The target is a putative endonuclease, shown here as a sequence that may be just one domain of the protein. The binder is a nanobody (VHH).

Target sequence: MPSDERPWFLYLIECRDGSYYAGITNDLDARYRAHVDGKGARYTRSHPPLRLLGSKSYPDRAAASRAEWEIKQLPKAKKPGFLTP

Starting nanobody: EVQLVESGGRLVRTGGSLRLSCAASGDTSSIAVLGWFRQAPGKEREVVAEIWVSSGVTVHADFVKGRFTISRDNAKNTVYLQMNSLKPEDTAVYYCAALAITRGGLTKRHWGQGTQVTVSS

Here is the predicted structure of the unmutated complex.
Amino acid sequence: MPSDERPWFLYLIECRDGSYYAGITNDLDARYRAHVDGKGARYTRSHPPLRLLGSKSYPDRAAASRAEWEIKQLPKAKKPGFLTP
Amino acid sequence: EVQLVESGGRLVRTGGSLRLSCAASGDTSSIAVLGWFRQAPGKEREVVAEIWVSSGVTVHADFVKGRFTISRDNAKNTVYLQMNSLKPEDTAVYYCAALAITRGGLTKRHWGQGTQVTVSS
């Protein structure tokens, strides 16, 4: 079980082909490293990451998962705005 | 606040090399990613390379693969871009960028003033 000591992040990655990938994690650096190493997700193995576009923290995994679902429903052009204040 | 100051941009010949530097100061503890972007006249600003502060992971854009290398000096809060085998199409203003993670986990991007790199035939 993830620890309640750490916040959960929703994050958005721009991939080398221009596509976006959204996910959640309790450790942004480690998760991004996993994506770069081809160990993060099937999508990013086929669409290597280029840069982190943004992130937003949530108090627990359930809140982050709900936010992940919401951002995935948005058109690509609107996804980055979901992560701005 | 984060402040970024670039240096090292100048005129070089095709095939030449150049090293850009960027010093970060201010509230640098919030910086998660440091990087270089560039903007040629009439074009959009584009990422060149980024380095993650904690893990040291680097990612380079496809157009600079094998020619440019980002690196970082932890002791000086300085990031570098080593540029080799320069081509006229590399002519651009190069910007240092920092991606900070603020309270609440939101990211905020900071930019330097830019340094001009001109590659002549």

The site spans a target helix carrying D29, Y32, R33 and V36 and a stretch of strand from L50 to S57, with the loop residues R16 and P85 also involved. In the starting design, the nanobody's CDR2 lies against the helix, CDR3 follows the strand, and framework residues meet target R16, L50 and R51. Numbering is sequential along each chain and follows no antibody scheme.

All structures and effects on binding here are computed rather than measured, so they may be mistaken. Each design makes one edit to the reference, the best nanobody so far, and is ranked against it.

## Design 1: S54R

S54 in CDR2, which only grazes target D29, becomes arginine. The design ranks higher and becomes the reference, carrying R54 forward. The arginine packs against target D29, makes a backbone hydrogen bond with it and forms a salt bridge with target D27. Closer engagement of this acidic patch probably helps, though the edit does not separate charge from packing.

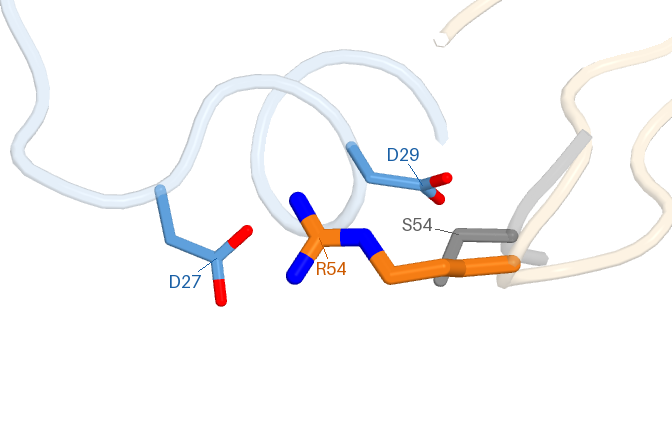
S54R beside target D27 and D29, with the old side chain in gray, the new one in orange and target residues in blue. In every panel, a dashed line is a polar contact in that particular model; the description keeps to bonds found in a majority of the models.

## Design 2: G105L

Leucine replaces G105, a CDR3 residue that makes a backbone hydrogen bond with target S55. This design ranks far lower. It has no reliably modelled complex, so there are no new contacts to read. CDR3 may need glycine's small size or backbone freedom to lie along the target strand.

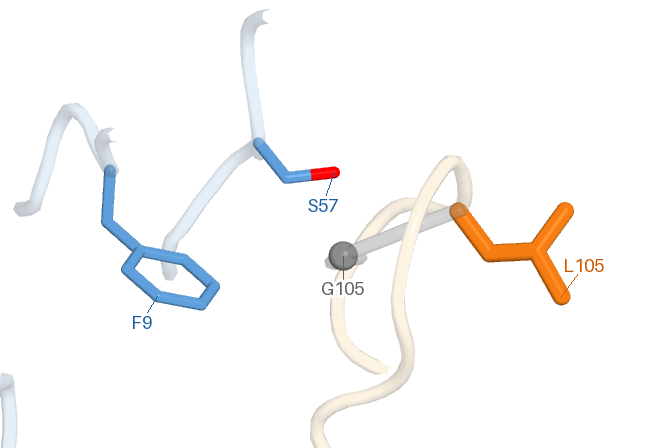
G105L with target F9 and S57.

## Design 3: W52F

In CDR2, W52 rests against target L28, D29, Y32 and L52, spanning helix and strand. With phenylalanine in its place, the design ranks far below the reference. The placement of the binder becomes uncertain. A plausible reason is that the smaller ring cannot cover the surface that tryptophan does.

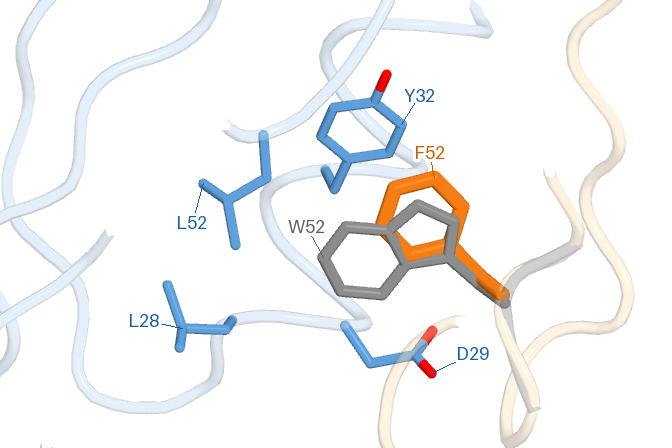
W52F laid onto the earlier design's pose, with target L28, D29, Y32 and L52.

## Design 4: S55K

The edit puts lysine at CDR2 S55, which hydrogen bonds to target D29 through both backbone and side chain. The result ranks far lower, and no dependable binding arrangement emerges. Although lysine complements the aspartate in charge, it is probably too long to reproduce serine's close hydrogen bonding.

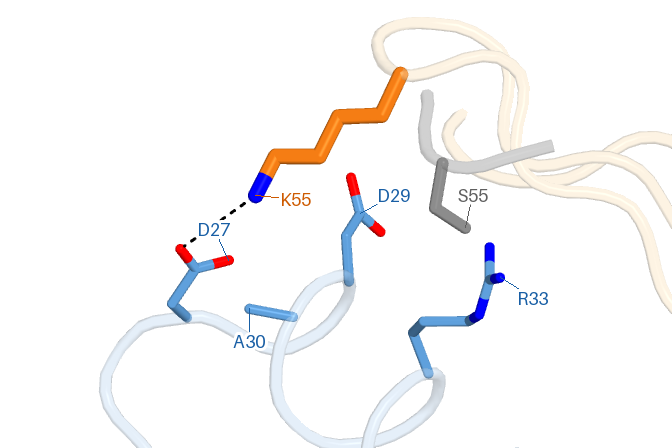
S55K with target D27, D29, A30 and R33.

## Design 5: L106M

CDR3 L106, which lies against target K56 and P85, changes to methionine. The design ranks about level with the reference, which keeps leucine. Methionine holds the same partners and adds target T84, while binder G105 loses its backbone hydrogen bond to target S55. Either hydrophobic side chain seems adequate for this surface.

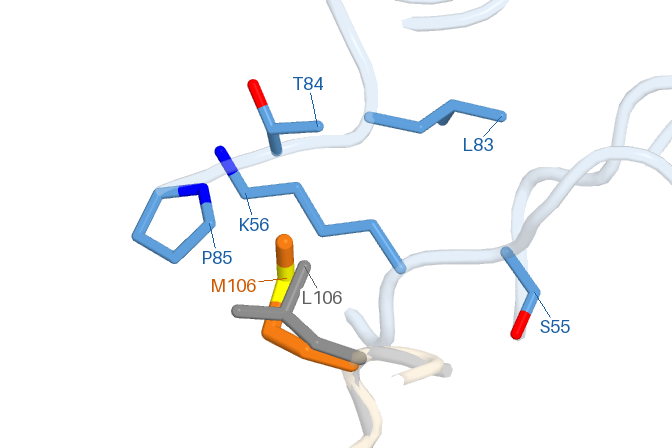
L106M among target S55, K56, L83, T84 and P85.

## Design 6: G105V

Valine takes the place of CDR3 G105, whose backbone bonds to target S55. The ranking falls far lower, and the complex cannot be modelled with confidence. Valine branches next to the backbone, which likely both crowds the strand and restricts the shapes available to the loop.

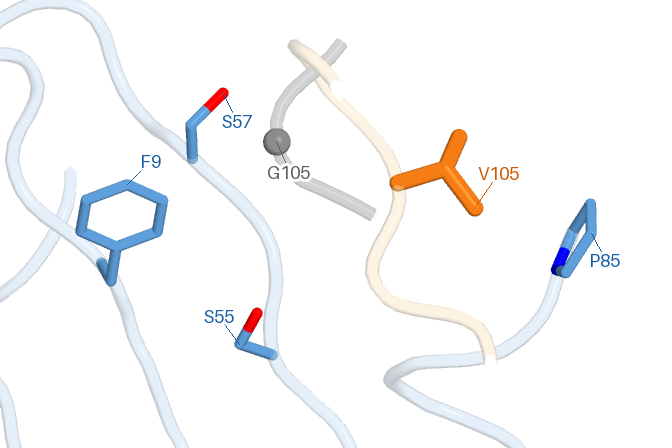
G105V laid onto the earlier design's pose, with target F9, S55, S57 and P85.

## Design 7: W52L

Leucine replaces CDR2 W52, the ring that covers target L28, D29, Y32 and L52. This design ranks lower. Leucine retains target D29 and Y32 but no longer reaches target L28 or L52. Elsewhere, binder E50 gains contacts with target R51 and the backbone of target L52, binder V59 reaches target V36, and binder G105 loses its bond to target S55. Reduced hydrophobic coverage is the likely cost, though it is unclear why leucine fares better than phenylalanine.

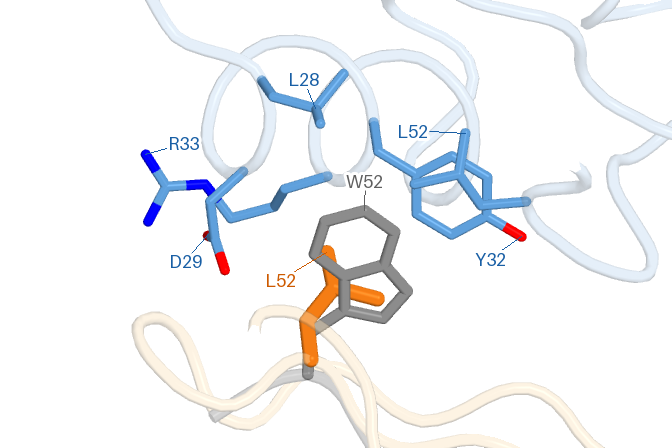
W52L with target L28, D29, Y32, R33 and L52.

## Design 8: G105H

CDR3 G105, with its backbone bond to target S55, becomes histidine. The design ranks below the reference. Histidine lacks that bond and only brushes target S57. Binder L106 picks up target T84, while binder T107 loses its packing against target G54, suggesting that the loop shifts to accommodate the side chain.

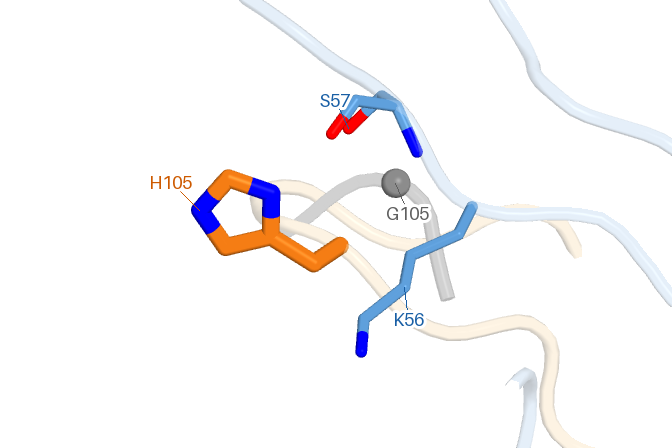
G105H with target K56 and S57, the old binder laid onto the new pose.

## Design 9: G105N

The edit exchanges CDR3 G105, the backbone partner of target S55, for asparagine. It ranks lower, so glycine stays. N105 makes its backbone hydrogen bond with target S57 instead. Asparagine can adopt some backbone shapes typical of glycine, which may explain why it costs less than leucine or valine.

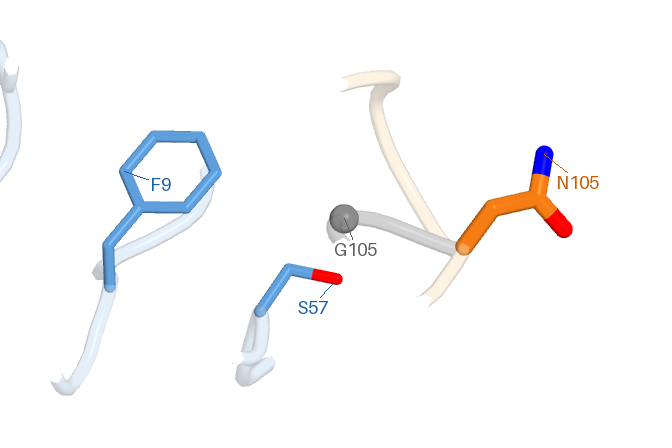
G105N with target F9 and S57.

## Design 10: A32I

A32 in CDR1 has no consistent contact with the target and changes to isoleucine. This design ranks higher, giving a new reference with both I32 and R54.

I32 makes only light contact with target L28 and L52, but CDR3 also changes its hold. Binder I101 now packs against target F9, and binder G105 and T107 pair backbone to backbone with target S57 and S55, respectively. The earlier backbone bonds from G104 to target S57 and from G105 to target S55 are lost, as is T107 packing on target G54. The larger hydrophobic residue may act partly indirectly, by supporting CDR3 along the strand.

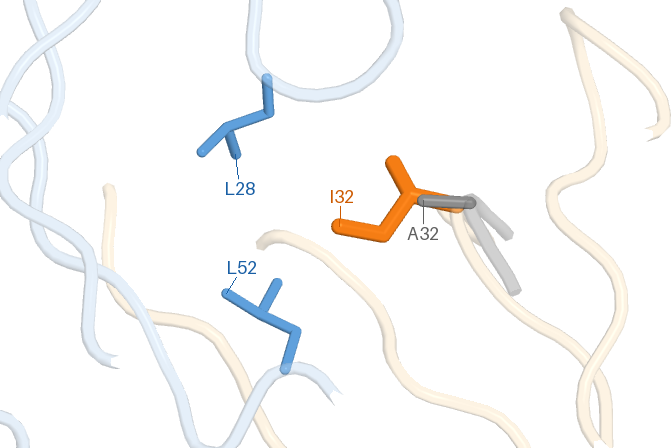
A32I with target L28 and L52.

## Design 11: W52F

Phenylalanine again replaces CDR2 W52, now with binder I32 present and the tryptophan still covering target L28, D29, Y32 and L52. The design ranks far lower. F52 loses target L28 and keeps the others, while binder L106 and T107 gain packing on target L83 and S55, respectively. An aromatic ring alone appears insufficient, and tryptophan's broader reach probably matters.

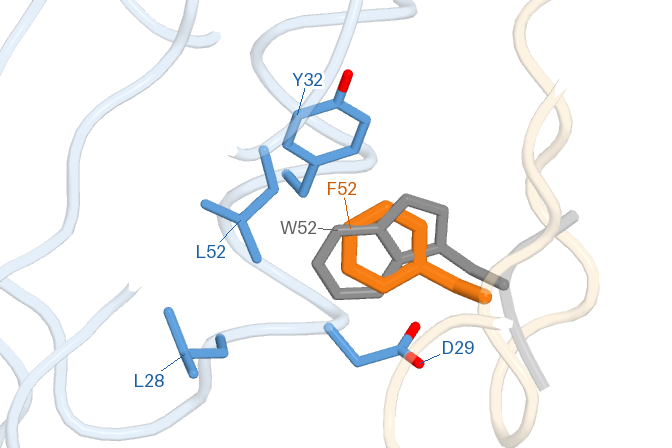
W52F with target L28, D29, Y32 and L52.

## Design 12: I32N

CDR1 I32, lightly touching target L28 and L52, becomes asparagine. The result ranks far below the reference. N32 has no persistent target contact, and binder I101 loses target F9. Binder G104 and T107 recover their earlier contacts with target S57 and G54, and binder R54 trades its backbone bond to target D29 for a salt bridge. Since asparagine is similar in size but polar, hydrophobic character is likely what position 32 contributes.

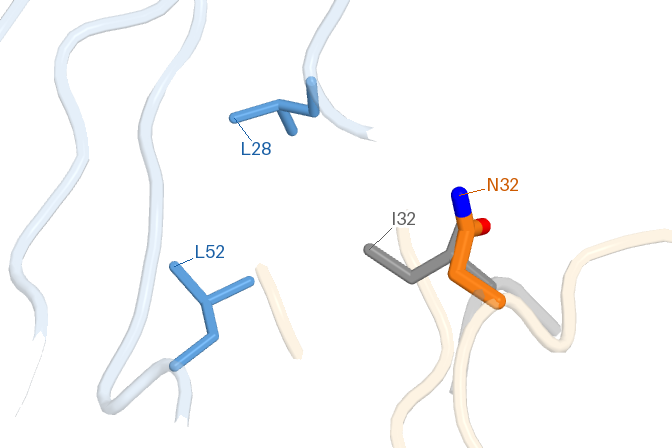
I32N with target L28 and L52.

## Design 13: E50Y

Tyrosine replaces CDR2 E50, which skims target L50, R51 and L52. This design ranks far lower and yields no trustworthy model of the complex. The ring may be too bulky for the space, and removing a negative charge near target R51 could also hurt.

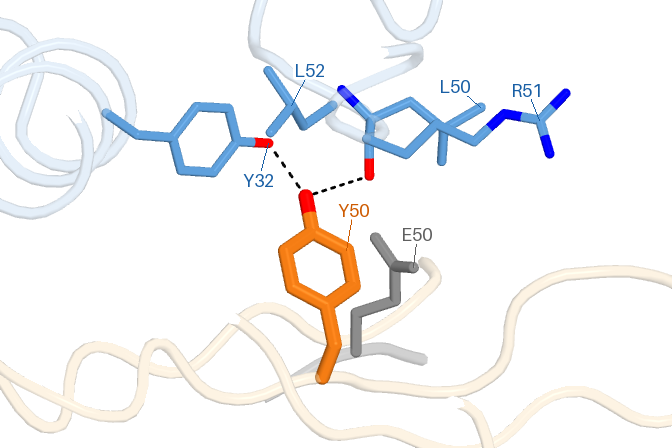
E50Y with target Y32, L50, R51 and L52.

## Design 14: R54Y

In the current reference, CDR2 R54 makes a backbone hydrogen bond with target D29. Changing it to tyrosine gives a design that ranks lower. Y54 loses the bond and has only marginal contact with D29, much like the starting serine. The rigid ring presumably fits poorly against this end of the helix.

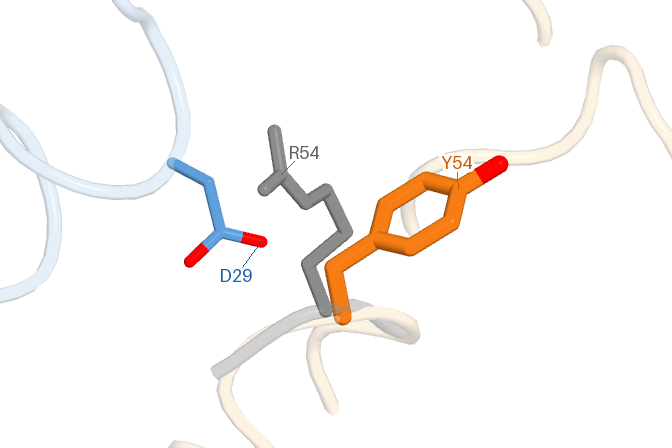
R54Y beside target D29.

## Design 15: G105Y

CDR3 G105, now paired backbone to backbone with target S57, changes to tyrosine. The design ranks far lower. Y105 packs against target S57 without the hydrogen bond, binder T107 gains packing on target S55, and binder R54 loses its backbone bond to target D29. Side-chain packing seems a poor substitute for close backbone pairing here.

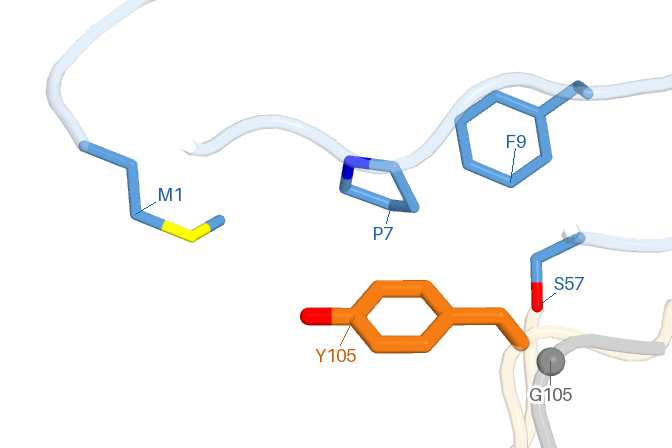
G105Y with target M1, P7, F9 and S57.

## Design 16: V59W

The edit introduces tryptophan at CDR2 V59, which nestles against target Y32 and L50. It ranks far below the reference, with the binder's position left unresolved. Valine probably already fills the available space, leaving little room for a large ring system.

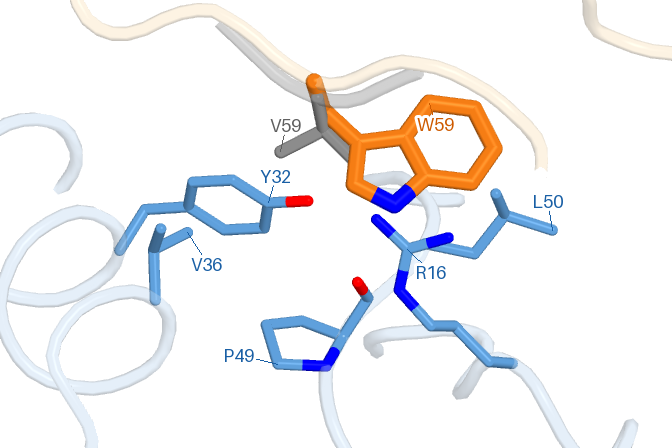
V59W laid onto the earlier design's pose, with target R16, Y32, V36, P49 and L50.

## Design 17: R54T

Threonine replaces CDR2 R54, which has a backbone bond with target D29. The rank is essentially unchanged, and the reference keeps arginine. T54 packs against target D29. A positive charge therefore appears unnecessary: arginine and threonine both engage D29, whereas serine and tyrosine hardly meet it.

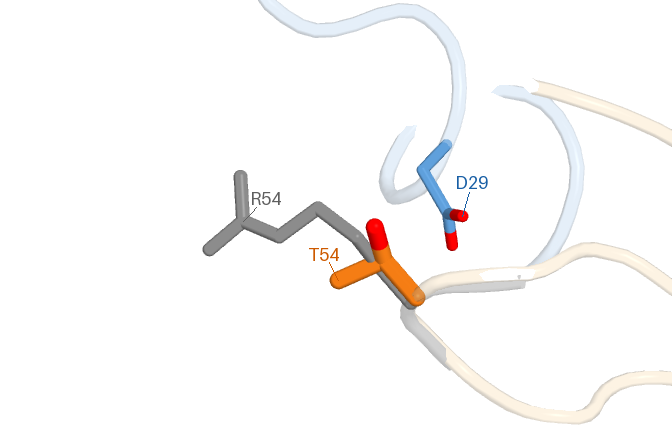
R54T beside target D29.

## Design 18: G104R

CDR3 G104, in glancing contact with target S57, becomes arginine. The design ranks about the same, and the edit is not carried forward. R104 has equally slight contact with target S57. Its side chain probably points toward solvent, which would explain why this position accepts bulk while neighbouring G105 does not.

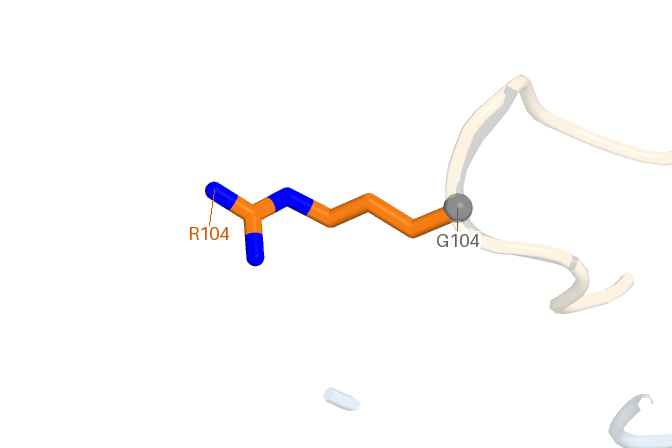
G104R, with no target residue close enough to be drawn.

## Design 19: R109L

Leucine replaces CDR3 R109, which hydrogen bonds to the backbone of target L52 while sitting near the like charge of target R51. This design ranks far lower, and the prediction settles on no convincing complex. Leucine removes the possible repulsion but cannot donate a side-chain hydrogen bond, and that bond may be the more important of the two.

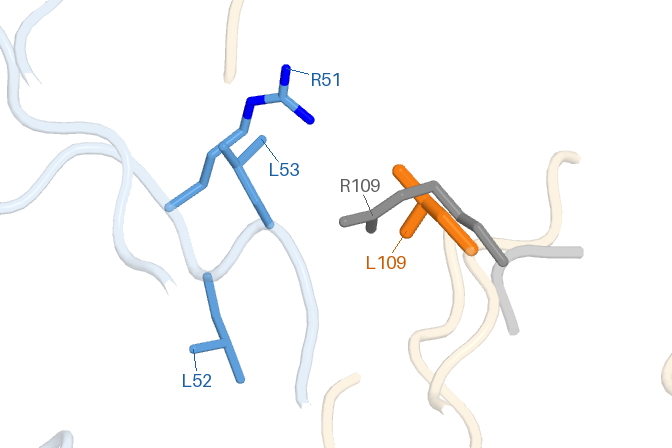
R109L with target R51, L52 and L53.

## The best design and what the predictions favor

Design 10, which combines S54R and A32I, is the best overall. It ranks far higher than the start, and its interface is predicted with moderate confidence.

Final nanobody: EVQLVESGGRLVRTGGSLRLSCAASGDTSSIIVLGWFRQAPGKEREVVAEIWVRSGVTVHADFVKGRFTISRDNAKNTVYLQMNSLKPEDTAVYYCAALAITRGGLTKRHWGQGTQVTVSS

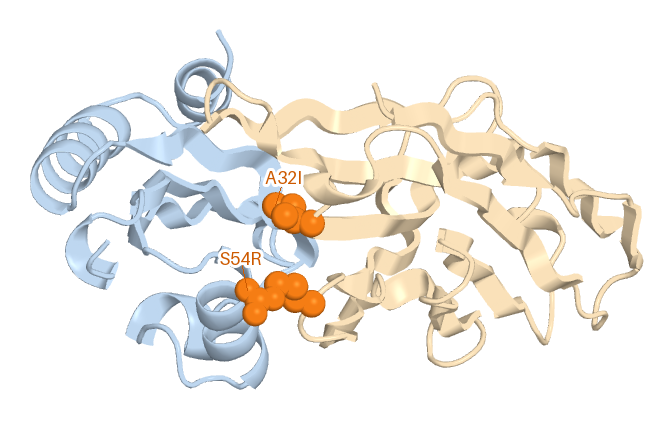
The whole final complex, with the target in pale blue, the binder in pale orange and the side chains that differ from the start as orange spheres.

At the target helix, the predictions favor tryptophan at binder position 52, broad enough to span target L28, D29, Y32 and L52. Around target D29, they favor a small hydrogen-bonding serine at binder position 55 and arginine or threonine at 54. Compact binder V59 suits the surface of target Y32 and L50, and hydrophobic binder I32 is preferred despite its light direct contact.

Along the target strand, they favor a CDR3 that pairs through the backbones of G105 and T107, with leucine or methionine at 106 and R109 bonding to the backbone of target L52. Binder position 104 tolerates arginine. In the framework, F37 and V47 pack around target R51, and H60 and D62 engage target R16, but no design tests alternatives there.

The binder edits to avoid for predicted binding are adding a side chain at 105, shrinking W52, putting large aromatics at 50, 54 or 59, lengthening S55 to lysine, making position 32 polar, and exchanging R109 for leucine.